The target was the Bacillaceae mRNA interferase RelE/StbE, or a domain of it: MTSNYRVIIEKKAEKFIKKQDVIRKKQIMKVIEQLQVDPYRVGNVKPVKGSDFETYRYRLGDFRLIYRIHNDELLILVLDIGPRGSIYK

The starting binder was this antibody Fv: VH: EVQLQQSGAELVKPGASVKLSCTASGFTFPGFYIHWVKQRPEQGLEWIGRINMYTGRTKYDPKFQGKATITADTSSNAAYLQLSSLTSEDTAVYFCARRPGGLAYWGQGTLVTVSS VL: DIVLTQSPASLAVSLGQRATISCRASESITDKYFPTLHWYQQKPGQPPKLLIYRVSNLASGIPTRFSGSGSRTDFTLTINPVEADDVATYYCQQTLGGRSAFGGGTKLEIK

Computed backbone of the complex, before any changes:
Amino acid sequence: MTSNYRVIIEKKAEKFIKKQDVIRKKQIMKVIEQLQVDPYRVGNVKPVKGSDFETYRYRLGDFRLIYRIHNDELLILVLDIGPRGSIYK
Amino acid sequence: EVQLQQSGAELVKPGASVKLSCTASGFTFPGFYIHWVKQRPEQGLEWIGRINMYTGRTKYDPKFQGKATITADTSSNAAYLQLSSLTSEDTAVYFCARRPGGLAYWGQGTLVTVSS
Amino acid sequence: DIVLTQSPASLAVSLGQRATISCRASESITDKYFPTLHWYQQKPGQPPKLLIYRVSNLASGIPTRFSGSGSRTDFTLTINPVEADDVATYYCQQTLGGRSAFGGGTKLEIK
């Protein structure tokens, strides 16, 4: 499996992931790995409207993962992850 | 293996329009940008613009707005560059290119000659 | 609009010596997460060939005698040692914020 994108996880998201149990960490990292292969072919995704950047929301059970694609830089920024509602302040 | 195959050379008259093609193969599509780059004889490289092959969204260098139109057809994995109101200043080789890691993949270039 | 200024415009270097090519941006092109400066080699009749991406990363198949460095507005391509196959024109490119521009080019010749 070829990773086409590198990932940077913002500190807020990183702190949230660190607090999760091993099973949840593996689920989150599996999603991130899928994004690295092809972020445009991953299911459970909705675009975040109104952004100048390509920003998307991934549904992972009770959690939502917000990420941004910098296609020209082959980079995905994981901006936030958390329970539904907590990431829409 | 990733390849960008461009359409053949064009000889056109001033005032006409031309549409060049760039067909991509051997990589995961969609979601990659295709960039278009102009190079006049013995001159440097000029970025024209790019298109997101998945969304169809474009961005242009301001100097090519009104001159260049970039489109894509995801069913054929092709991007197109249309040049309008051709003048002698449009005589150049036109490259398509894509990432990753900078513009790692380039087409062979298409020569457009504008001759009265 | 970001302007890239390359220097020198042409350069003659003896085989086995070091060549240094400069690219200066009119404003900072470093994003928080990634450098946005790339280097290309172009020989006559050929498309450009990627040498270095994101300031200092060597592209696939490029010899380690090519290297890149710099930050913010000042960037350098170094070829050490210079070999006969390096006769070409070299371009820098910035890609910050979906904008793109190429430098004017630097021609490298062997003395």
């Amino acid at each position: 499996m070829t990773s086409n994108y590198r990932v940077i996880i913002e500190k807020k998201a990183e702190k949230f992931i660190k607090k999760q149990d091993v099973i949840r960490k593996k689920q989150i990292m599996k999603v991130i790995e899928q994004l690295q292969v092809d972020p445009y072919r991953v299911g459970n995704v909705k675009p975040v409207k109104g952004s100048d950047f390509e920003t998307y929301r991934y549904r992972l059970g009770d959690f939502r993962l917000i990420y941004r694609i910098h296609n020209d830089e082959l980079l995905i920024l994981v901006l936030d992850i958390g329970p539904r509602g907590s990431i829409y302040k | 293996e990733v390849q960008l195959q461009q359409s053949g050379a064009e000889l056109v008259k001033p005032g006409a329009s031309v549409k060049l093609s760039c067909t991509a193969s051997g990589f995961t599509f969609p979601g990659f940008y295709i960039h278009w780059v102009k190079q006049r004889p013995e001159q440097g490289l000029e970025w024209i613009g790019r298109i997101n092959m998945y969304t169809g969204r474009t961005k242009y260098d301001p100097k090519f707005q009104g001159k260049a139109t970039i489109t894509a057809d995801t069913s054929s994995n092709a991007a197109y560059l249309q040049l309008s109101s051709l003048t002698s200043e449009d005589t150049a080789v036109y490259f398509c290119a894509r990432r990753p890691g900078g513009l790692a993949y380039w087409g062979q270039g298409t020569l457009v000659t504008v001759s009265s | 609009d970001i302007v890239l200024t390359q220097s020198p415009a042409s350069l003659a270097v003896s085989l086995g010596q070091r060549a240094t090519i400069s690219c200066r941006a009119s404003e900072s092109i470093t994003d928080k997460y990634f450098p946005t400066l790339h280097w290309y080699q172009q020989k006559p009749g050929q498309p450009p060939k990627l040498l270095i991406y994101r300031v200092s990363n060597l592209a696939s198949g490029i010899p380690t005698r090519f290297s890149g460095s710099g930050s913010r507005t000042d960037f350098t391509l170094t070829i050490n040692p210079v070999e006969a196959d390096d006769v070409a024109t070299y371009y820098c490119q910035q890609t910050l914020g979906g904008r793109s521009a190429f430098g004017g080019g630097t021609k490298l010749e062997i003395k």

The site combined strand residues, including I8, H70, L74, L75 and L77, with a helical turn at N71 to E73 and loops bearing E10, Y40 and S51 to E54. Target residues carry no prefix, while H: and L: mark the binder's heavy and light chains, each numbered sequentially. Nothing was measured experimentally; all structures and binding effects were computed predictions.

Each mutant was built on and compared with the current lead, the best design up to that point. The starting Fv could not be placed reliably on the target.

The first mutant, H:T28->G/L:Y33->S, shrank one side chain in CDR-H1 and another in CDR-L1, neither with known contacts. It behaved as a compromised binder in the prediction and was dropped. Its placement remained uncertain, leaving the loss unexplained.

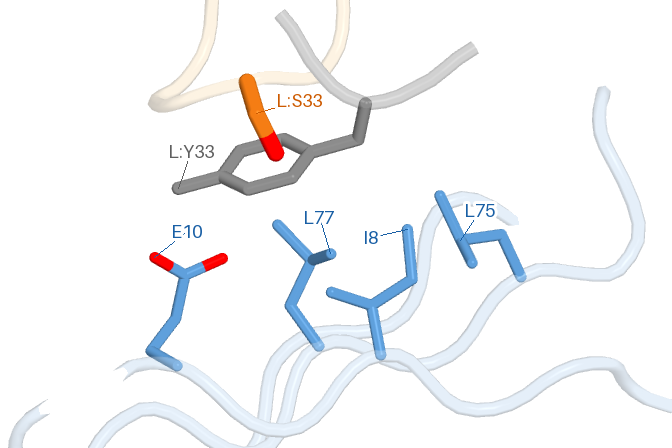
L:Y33->S is shown with the old side chain in gray, the new one in orange, and target I8, E10, L75 and L77 in blue. Here and below, any dashes link polar atoms that lie close in one sampled model; a bond that most other predictions lack is treated as absent in the text.

H:F29->E/L:F34->R put charges in place of two phenylalanines whose partners were also unknown. With this pair, predicted binding weakened, and the starting design stayed. No dependable complex emerged to show which replacement mattered.

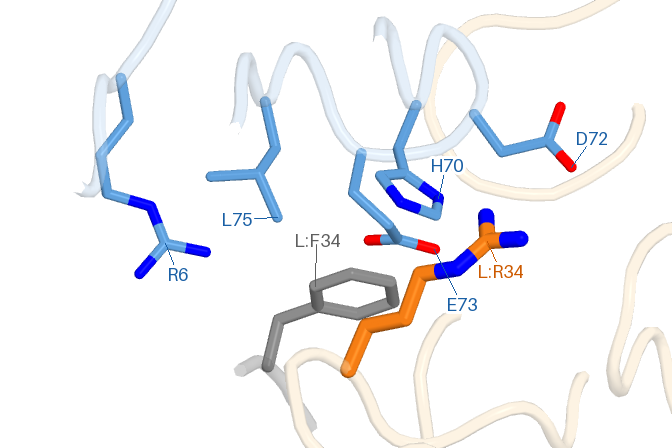
L:F34->R is shown with target R6, H70, D72, E73 and L75.

H:F29->Q/H:Y33->N exchanged two CDR-H1 rings, again without assignable contacts, for neutral amides. When these went into the binder, predicted affinity rose, and the mutant became the current lead. A defined complex now appeared. H:Q29 packed against and hydrogen-bonded to N4 and Y5. H:N33 lay against N71 and D72, hydrogen-bonding to D72 and, through its own backbone, to N71. Amides can both donate and accept hydrogen bonds, which probably suited these polar surfaces, though the two contributions could not be separated.

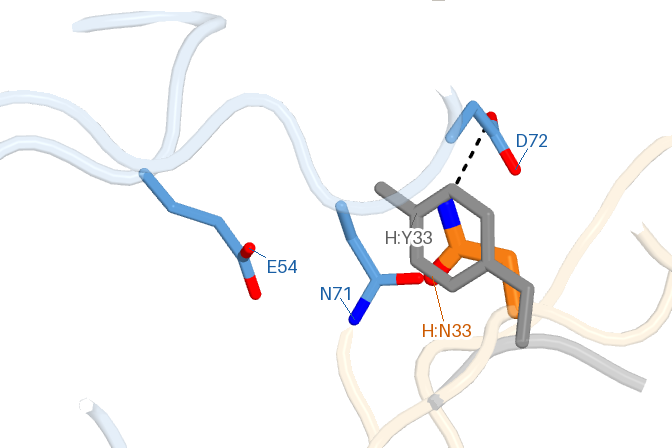
H:Y33->N is shown with target E54, N71 and D72.

In H:N52->L/L:Y33->M, the outgoing asparagine had hydrogen-bonded to Y40 and E54, while the tyrosine had covered I8, E10 and L77 and hydrogen-bonded to E10. For this mutant, computed affinity declined, and it was discarded. The binding mode became uncertain. Neither new side chain can donate a hydrogen bond to a glutamate, a plausible cost at both positions.

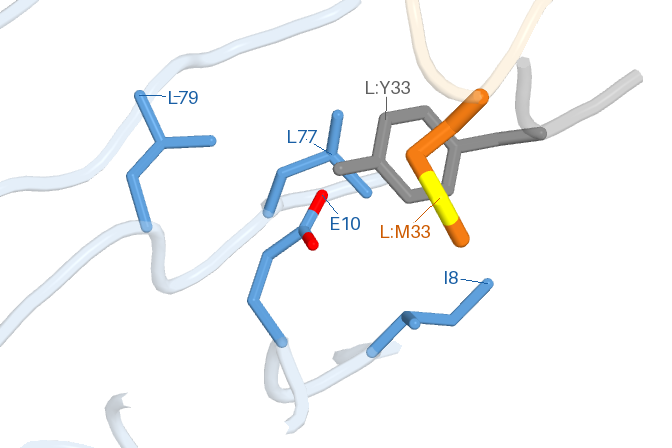
L:Y33->M appears with target I8, E10, L77 and L79.

H:N33->Y/H:Y54->F restored tyrosine where asparagine had engaged N71 and D72, and removed the hydroxyl from a ring resting on Y40. The mutant was modelled as a poorer binder and set aside. Its position on the target was unresolved, but tyrosine may have been too bulky for the space beside the helical turn.

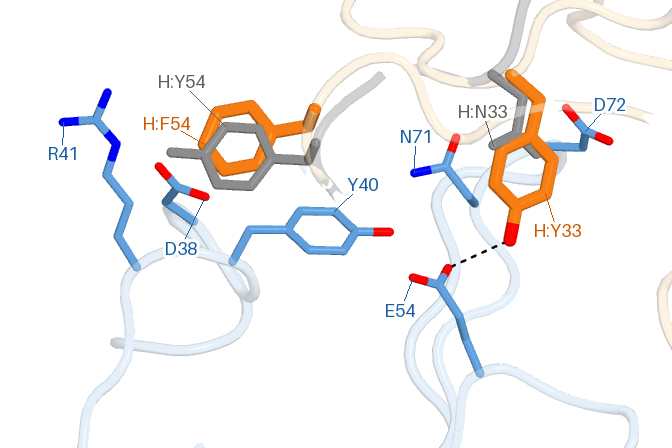
H:N33->Y/H:Y54->F appears with target D38, Y40, R41, E54, N71 and D72.

H:F32->Y/H:N33->D altered a phenylalanine that grazed N71 and the asparagine bonded to N71 and D72. With these replacements, modelled binding weakened, so neither was kept. No new contacts could be trusted. Aspartate has nearly the shape of asparagine, but would probably have faced D72 with a repelling charge instead of a hydrogen-bond donor.

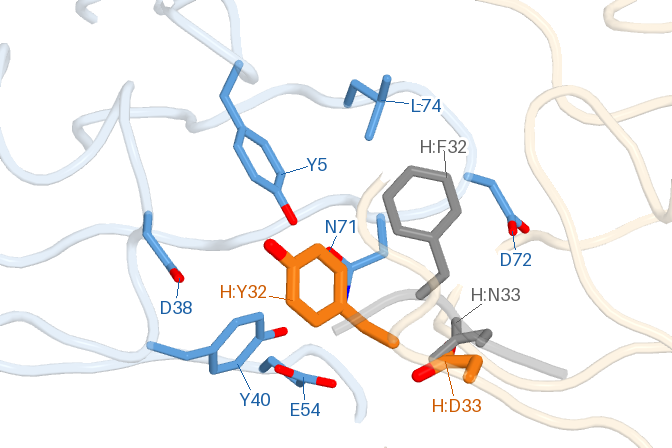
H:F32->Y/H:N33->D is drawn with target residues including N71, D72 and L74.

H:R57->N/L:F34->P replaced an arginine that hydrogen-bonded to the S51 backbone and a ring lying against H70, E73 and L75. Once the pair was introduced, expected affinity fell, and the current lead stood. The complex was poorly defined. Asparagine may have been too short to reach S51, while proline removed an aromatic surface and could have distorted CDR-L1.

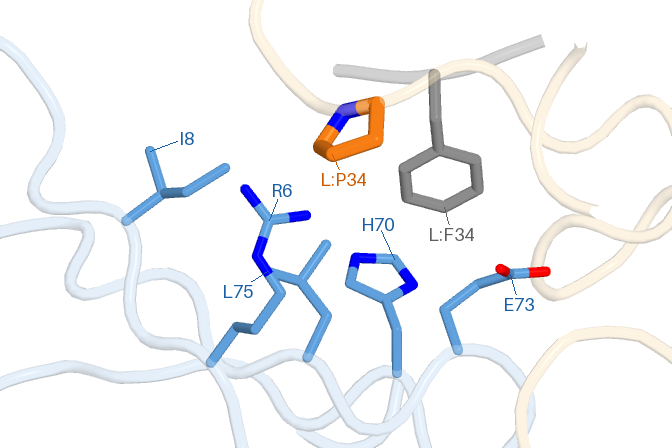
L:F34->P is drawn with target R6, I8, H70, E73 and L75.

H:Y54->F/L:G97->E changed the tyrosine on Y40 and a CDR-L3 glycine that brushed F53. For this mutant, predicted affinity held about steady, and the current lead was retained. H:F54 still rested on Y40, and L:E97 only skimmed F53. The hydroxyl thus seemed dispensable here, which pointed to H:N33->Y as the likelier cause of the decline when it had accompanied H:Y54->F.

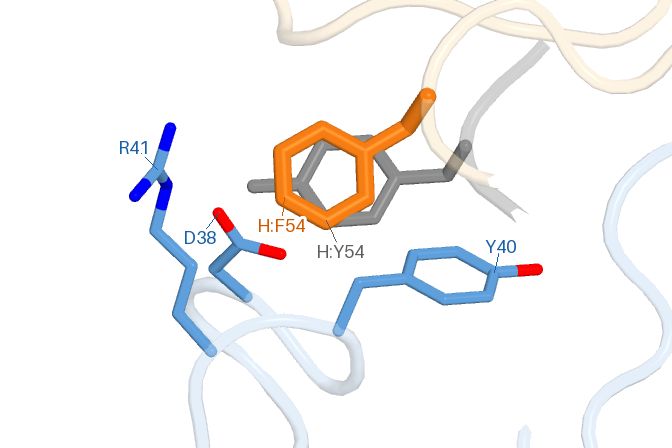
H:Y54->F is shown with target D38, Y40 and R41.

Within CDR-H2, H:N52->Y/H:Y54->S enlarged the residue bonded to Y40 and E54 and shortened the one packed against Y40. This mutant behaved as a weaker binder in the calculations and was rejected. It had no reliable placement. A ring at H:52 might have crowded its polar partners, and serine at H:54 would have offered Y40 little surface.

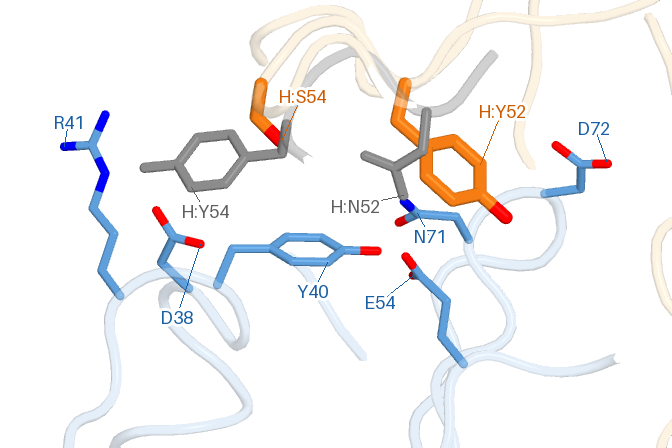
H:N52->Y/H:Y54->S is shown with target residues including Y40, R41 and E54.

H:G101->L/L:F34->Y added a side chain to a CDR-H3 glycine that scarcely reached D72 and E73, and a hydroxyl to the ring on H70, E73 and L75. With both, predicted binding improved, making this the current lead. H:L101 packed against E73 and L74 and formed a main-chain hydrogen bond with the D72 backbone. L:Y34 kept the ring's packing and added a hydrogen bond to H70. Elsewhere, L:R54 bonded to the E73 backbone, while H:N33 lost hold of N71. The added nonpolar surface, the new hydrogen bonds or both could have explained the gain.

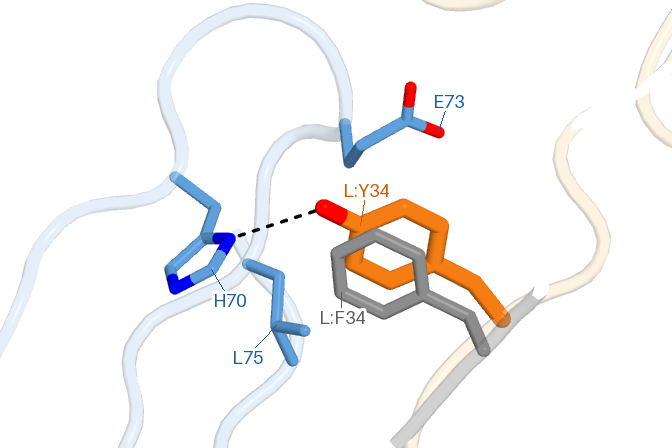
L:F34->Y appears with target H70, E73 and L75.

H:P100->V/L:G97->N replaced a proline that leaned on L74 and a glycine that now had no consistent partner. When the binder took these replacements, computed affinity rose, and both were carried forward. H:V100 stayed against L74, while L:N97 lightly touched D52 and F53. H:T55 gained packing with Y40 and H:R57 with E54, but H:N33 and H:R99 stopped packing against D72, and H:Y54 lost a hydrogen bond to the Y40 backbone. The loops may have settled differently, although these mixed changes gave no clear cause.

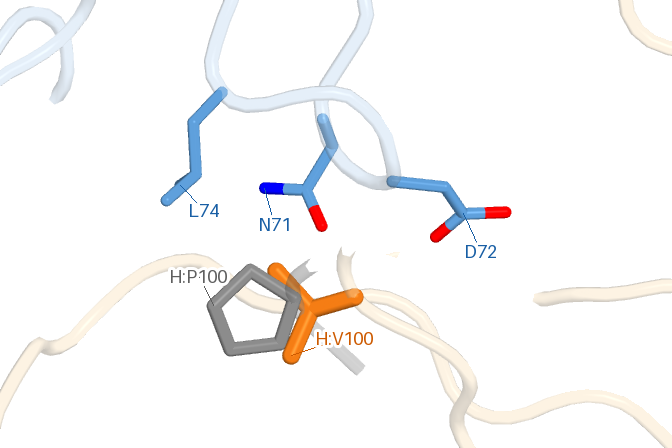
H:P100->V appears with target N71, D72 and L74.

H:N33->D/L:Y33->N changed the asparagine that, in the current lead, bonded to both N71 and D72, along with the tyrosine spanning I8, E10 and L77. For this mutant, predicted affinity declined sharply, and it was dropped. No trustworthy arrangement remained. Repulsion from D72 was again plausible, perhaps compounded by the loss of a ring over the hydrophobic strand residues.

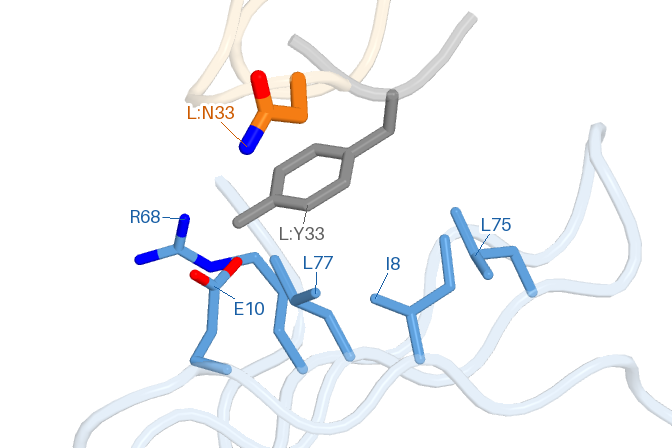
L:Y33->N is drawn with target I8, E10, R68, L75 and L77.

H:F32->Y/L:D31->G involved a ring at the edge of N71 and an aspartate with no lasting target contact. The mutant behaved as an improved binder in the prediction and became the current lead. H:Y32 still only grazed N71, and L:G31 found no partner, so direct contacts did not explain the result. The effect may have been indirect: H:N33 regained packing with D72, H:R50 hydrogen-bonded to the D52 backbone, and H:Y54 met R41. In hindsight, aspartate looked the likelier liability in H:F32->Y/H:N33->D.

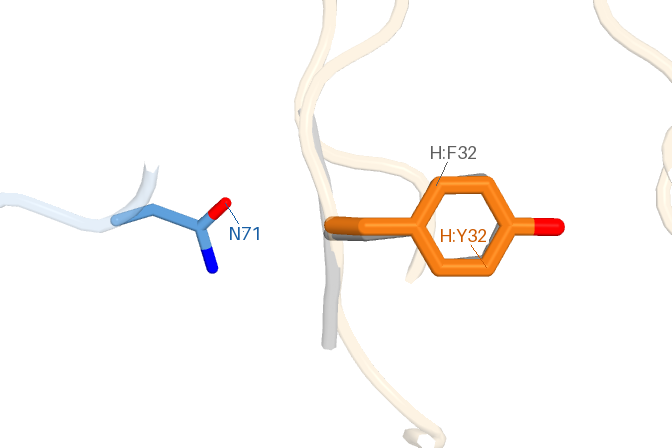
H:F32->Y is drawn with target N71.

L:Y33->N/L:N97->L replaced the tyrosine over I8, E10 and L77 and the asparagine in glancing contact with D52 and F53. With this pair, modelled binding weakened greatly, and the current lead stayed. L:L97 packed against F53, but L:N33 made no stable contact. H:N33 also lost N71, and H:R50 lost its bond to D52. Asparagine was probably too small and polar to stand in for the tyrosine, a loss the new leucine contact apparently could not offset.

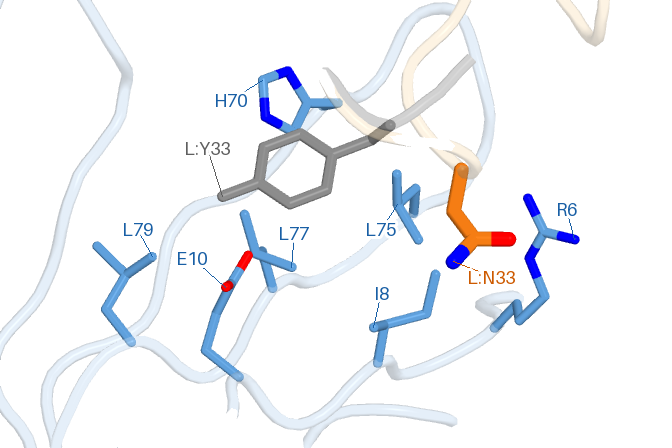
L:Y33->N is shown with target residues including I8, E10 and L77.

L:A59->G/L:S100->G trimmed small side chains in CDR-L2 and CDR-L3, neither in regular contact with the target. When both went in, expected affinity roughly held, and the mutant was not adopted. The glycines did not engage the target either, suggesting that these side chains contributed little.

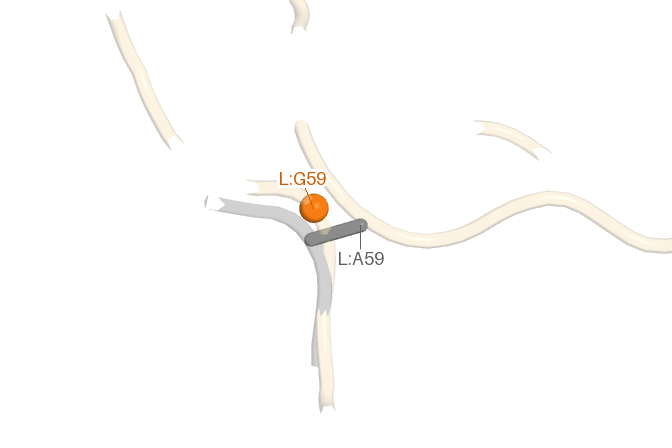
L:A59->G is shown with no target residue near enough to draw.

In L:Y34->T/L:R54->K, the old tyrosine had bonded to H70 and packed against H70, E73 and L75. The arginine had formed a salt bridge with E73 while lying near the similarly charged R6. For this mutant, computed affinity declined, and it was discarded. L:T34 had no persistent contact, and L:K54 lost the salt bridge but remained near R6. H:Q29 gained hydrogen bonds to Y5 and N71, whereas H:N33 lost its N71 contacts and its packing with D72. Both shorter side chains probably fell short of their partners.

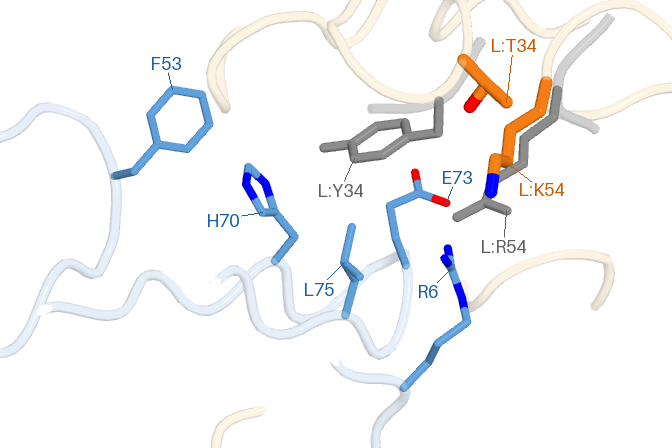
L:Y34->T/L:R54->K appears with target R6, F53, H70, E73 and L75.

H:N52->K/H:R57->H replaced the asparagine fitted against and bonded to Y40 and E54, and the arginine that lay on E54 and bonded to the S51 and F53 backbones. The mutant was predicted to be a severely compromised binder and was rejected. The Fv shifted, leaving H:K52 only brushing D52, F53, E54 and I69, with H:H57 against D52. Contacts formed elsewhere, including H:P30 with Y40, but H:N33 lost N71 and H:R50 lost its bond to D52. This acidic loop seemed to need particular hydrogen-bond geometry that a new positive charge could not supply.

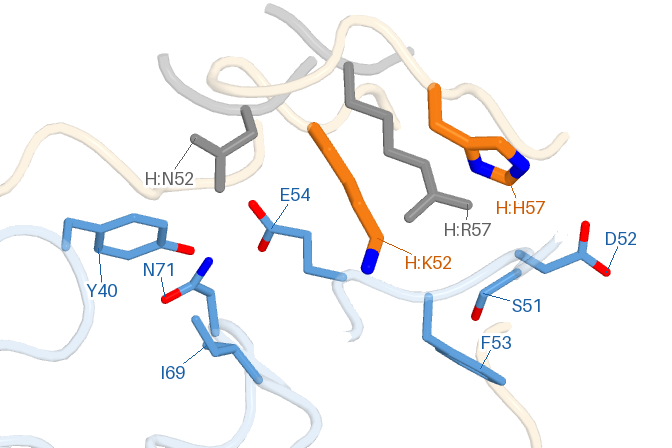
H:N52->K/H:R57->H appears with target Y40, S51, D52, F53, E54, I69 and N71.

The best design overall was the lead established by H:F32->Y/L:D31->G. It had a confidently modelled interface and was predicted to bind far better than the start. It carried H:F29->Q/H:F32->Y/H:Y33->N/H:P100->V/H:G101->L and L:D31->G/L:F34->Y/L:G97->N, giving this sequence: VH: EVQLQQSGAELVKPGASVKLSCTASGFTQPGYNIHWVKQRPEQGLEWIGRINMYTGRTKYDPKFQGKATITADTSSNAAYLQLSSLTSEDTAVYFCARRVLGLAYWGQGTLVTVSS VL: DIVLTQSPASLAVSLGQRATISCRASESITGKYYPTLHWYQQKPGQPPKLLIYRVSNLASGIPTRFSGSGSRTDFTLTINPVEADDVATYYCQQTLNGRSAFGGGTKLEIK

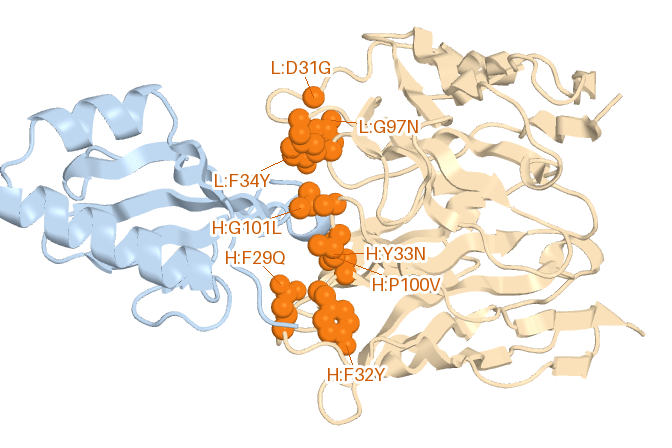
The whole final complex is shown with the target in pale blue, the binder in pale orange, and side chains that differ from the start as orange spheres.

Because replacements always came in pairs, the preferences of individual positions remained inferences. At the helical turn, the predictions favored a compact, neutral hydrogen-bond donor at H:33, supported by H:H35 bonding to D72 and H:R98 to N71. Beside it, they favored aliphatic side chains at H:100 and H:101 against L74. Along the strands, they favored tyrosines that both packed and hydrogen-bonded: L:Y33 over I8 and L77, bonding to E10, and L:Y34 over L75, bonding to H70.

Around Y40 and the acidic loop, the preferred arrangement was a small amide at H:52, an aromatic ring at H:54 and arginine's long reach at H:57. Salt bridges completed the modelled interface, joining H:K59 and L:R99 to D52, H:R99 and L:R54 to E73, and L:K32 to E10, though of these only L:R54 was varied.

The predictions argued against an acid or a bulky ring at H:33, nonaromatic residues at L:33 and L:34, larger side chains at H:52, and shorter ones at H:57 or L:54. Overall, they favored a binder that covered the target's exposed hydrophobic strand residues while placing hydrogen-bond donors precisely against its acidic groups.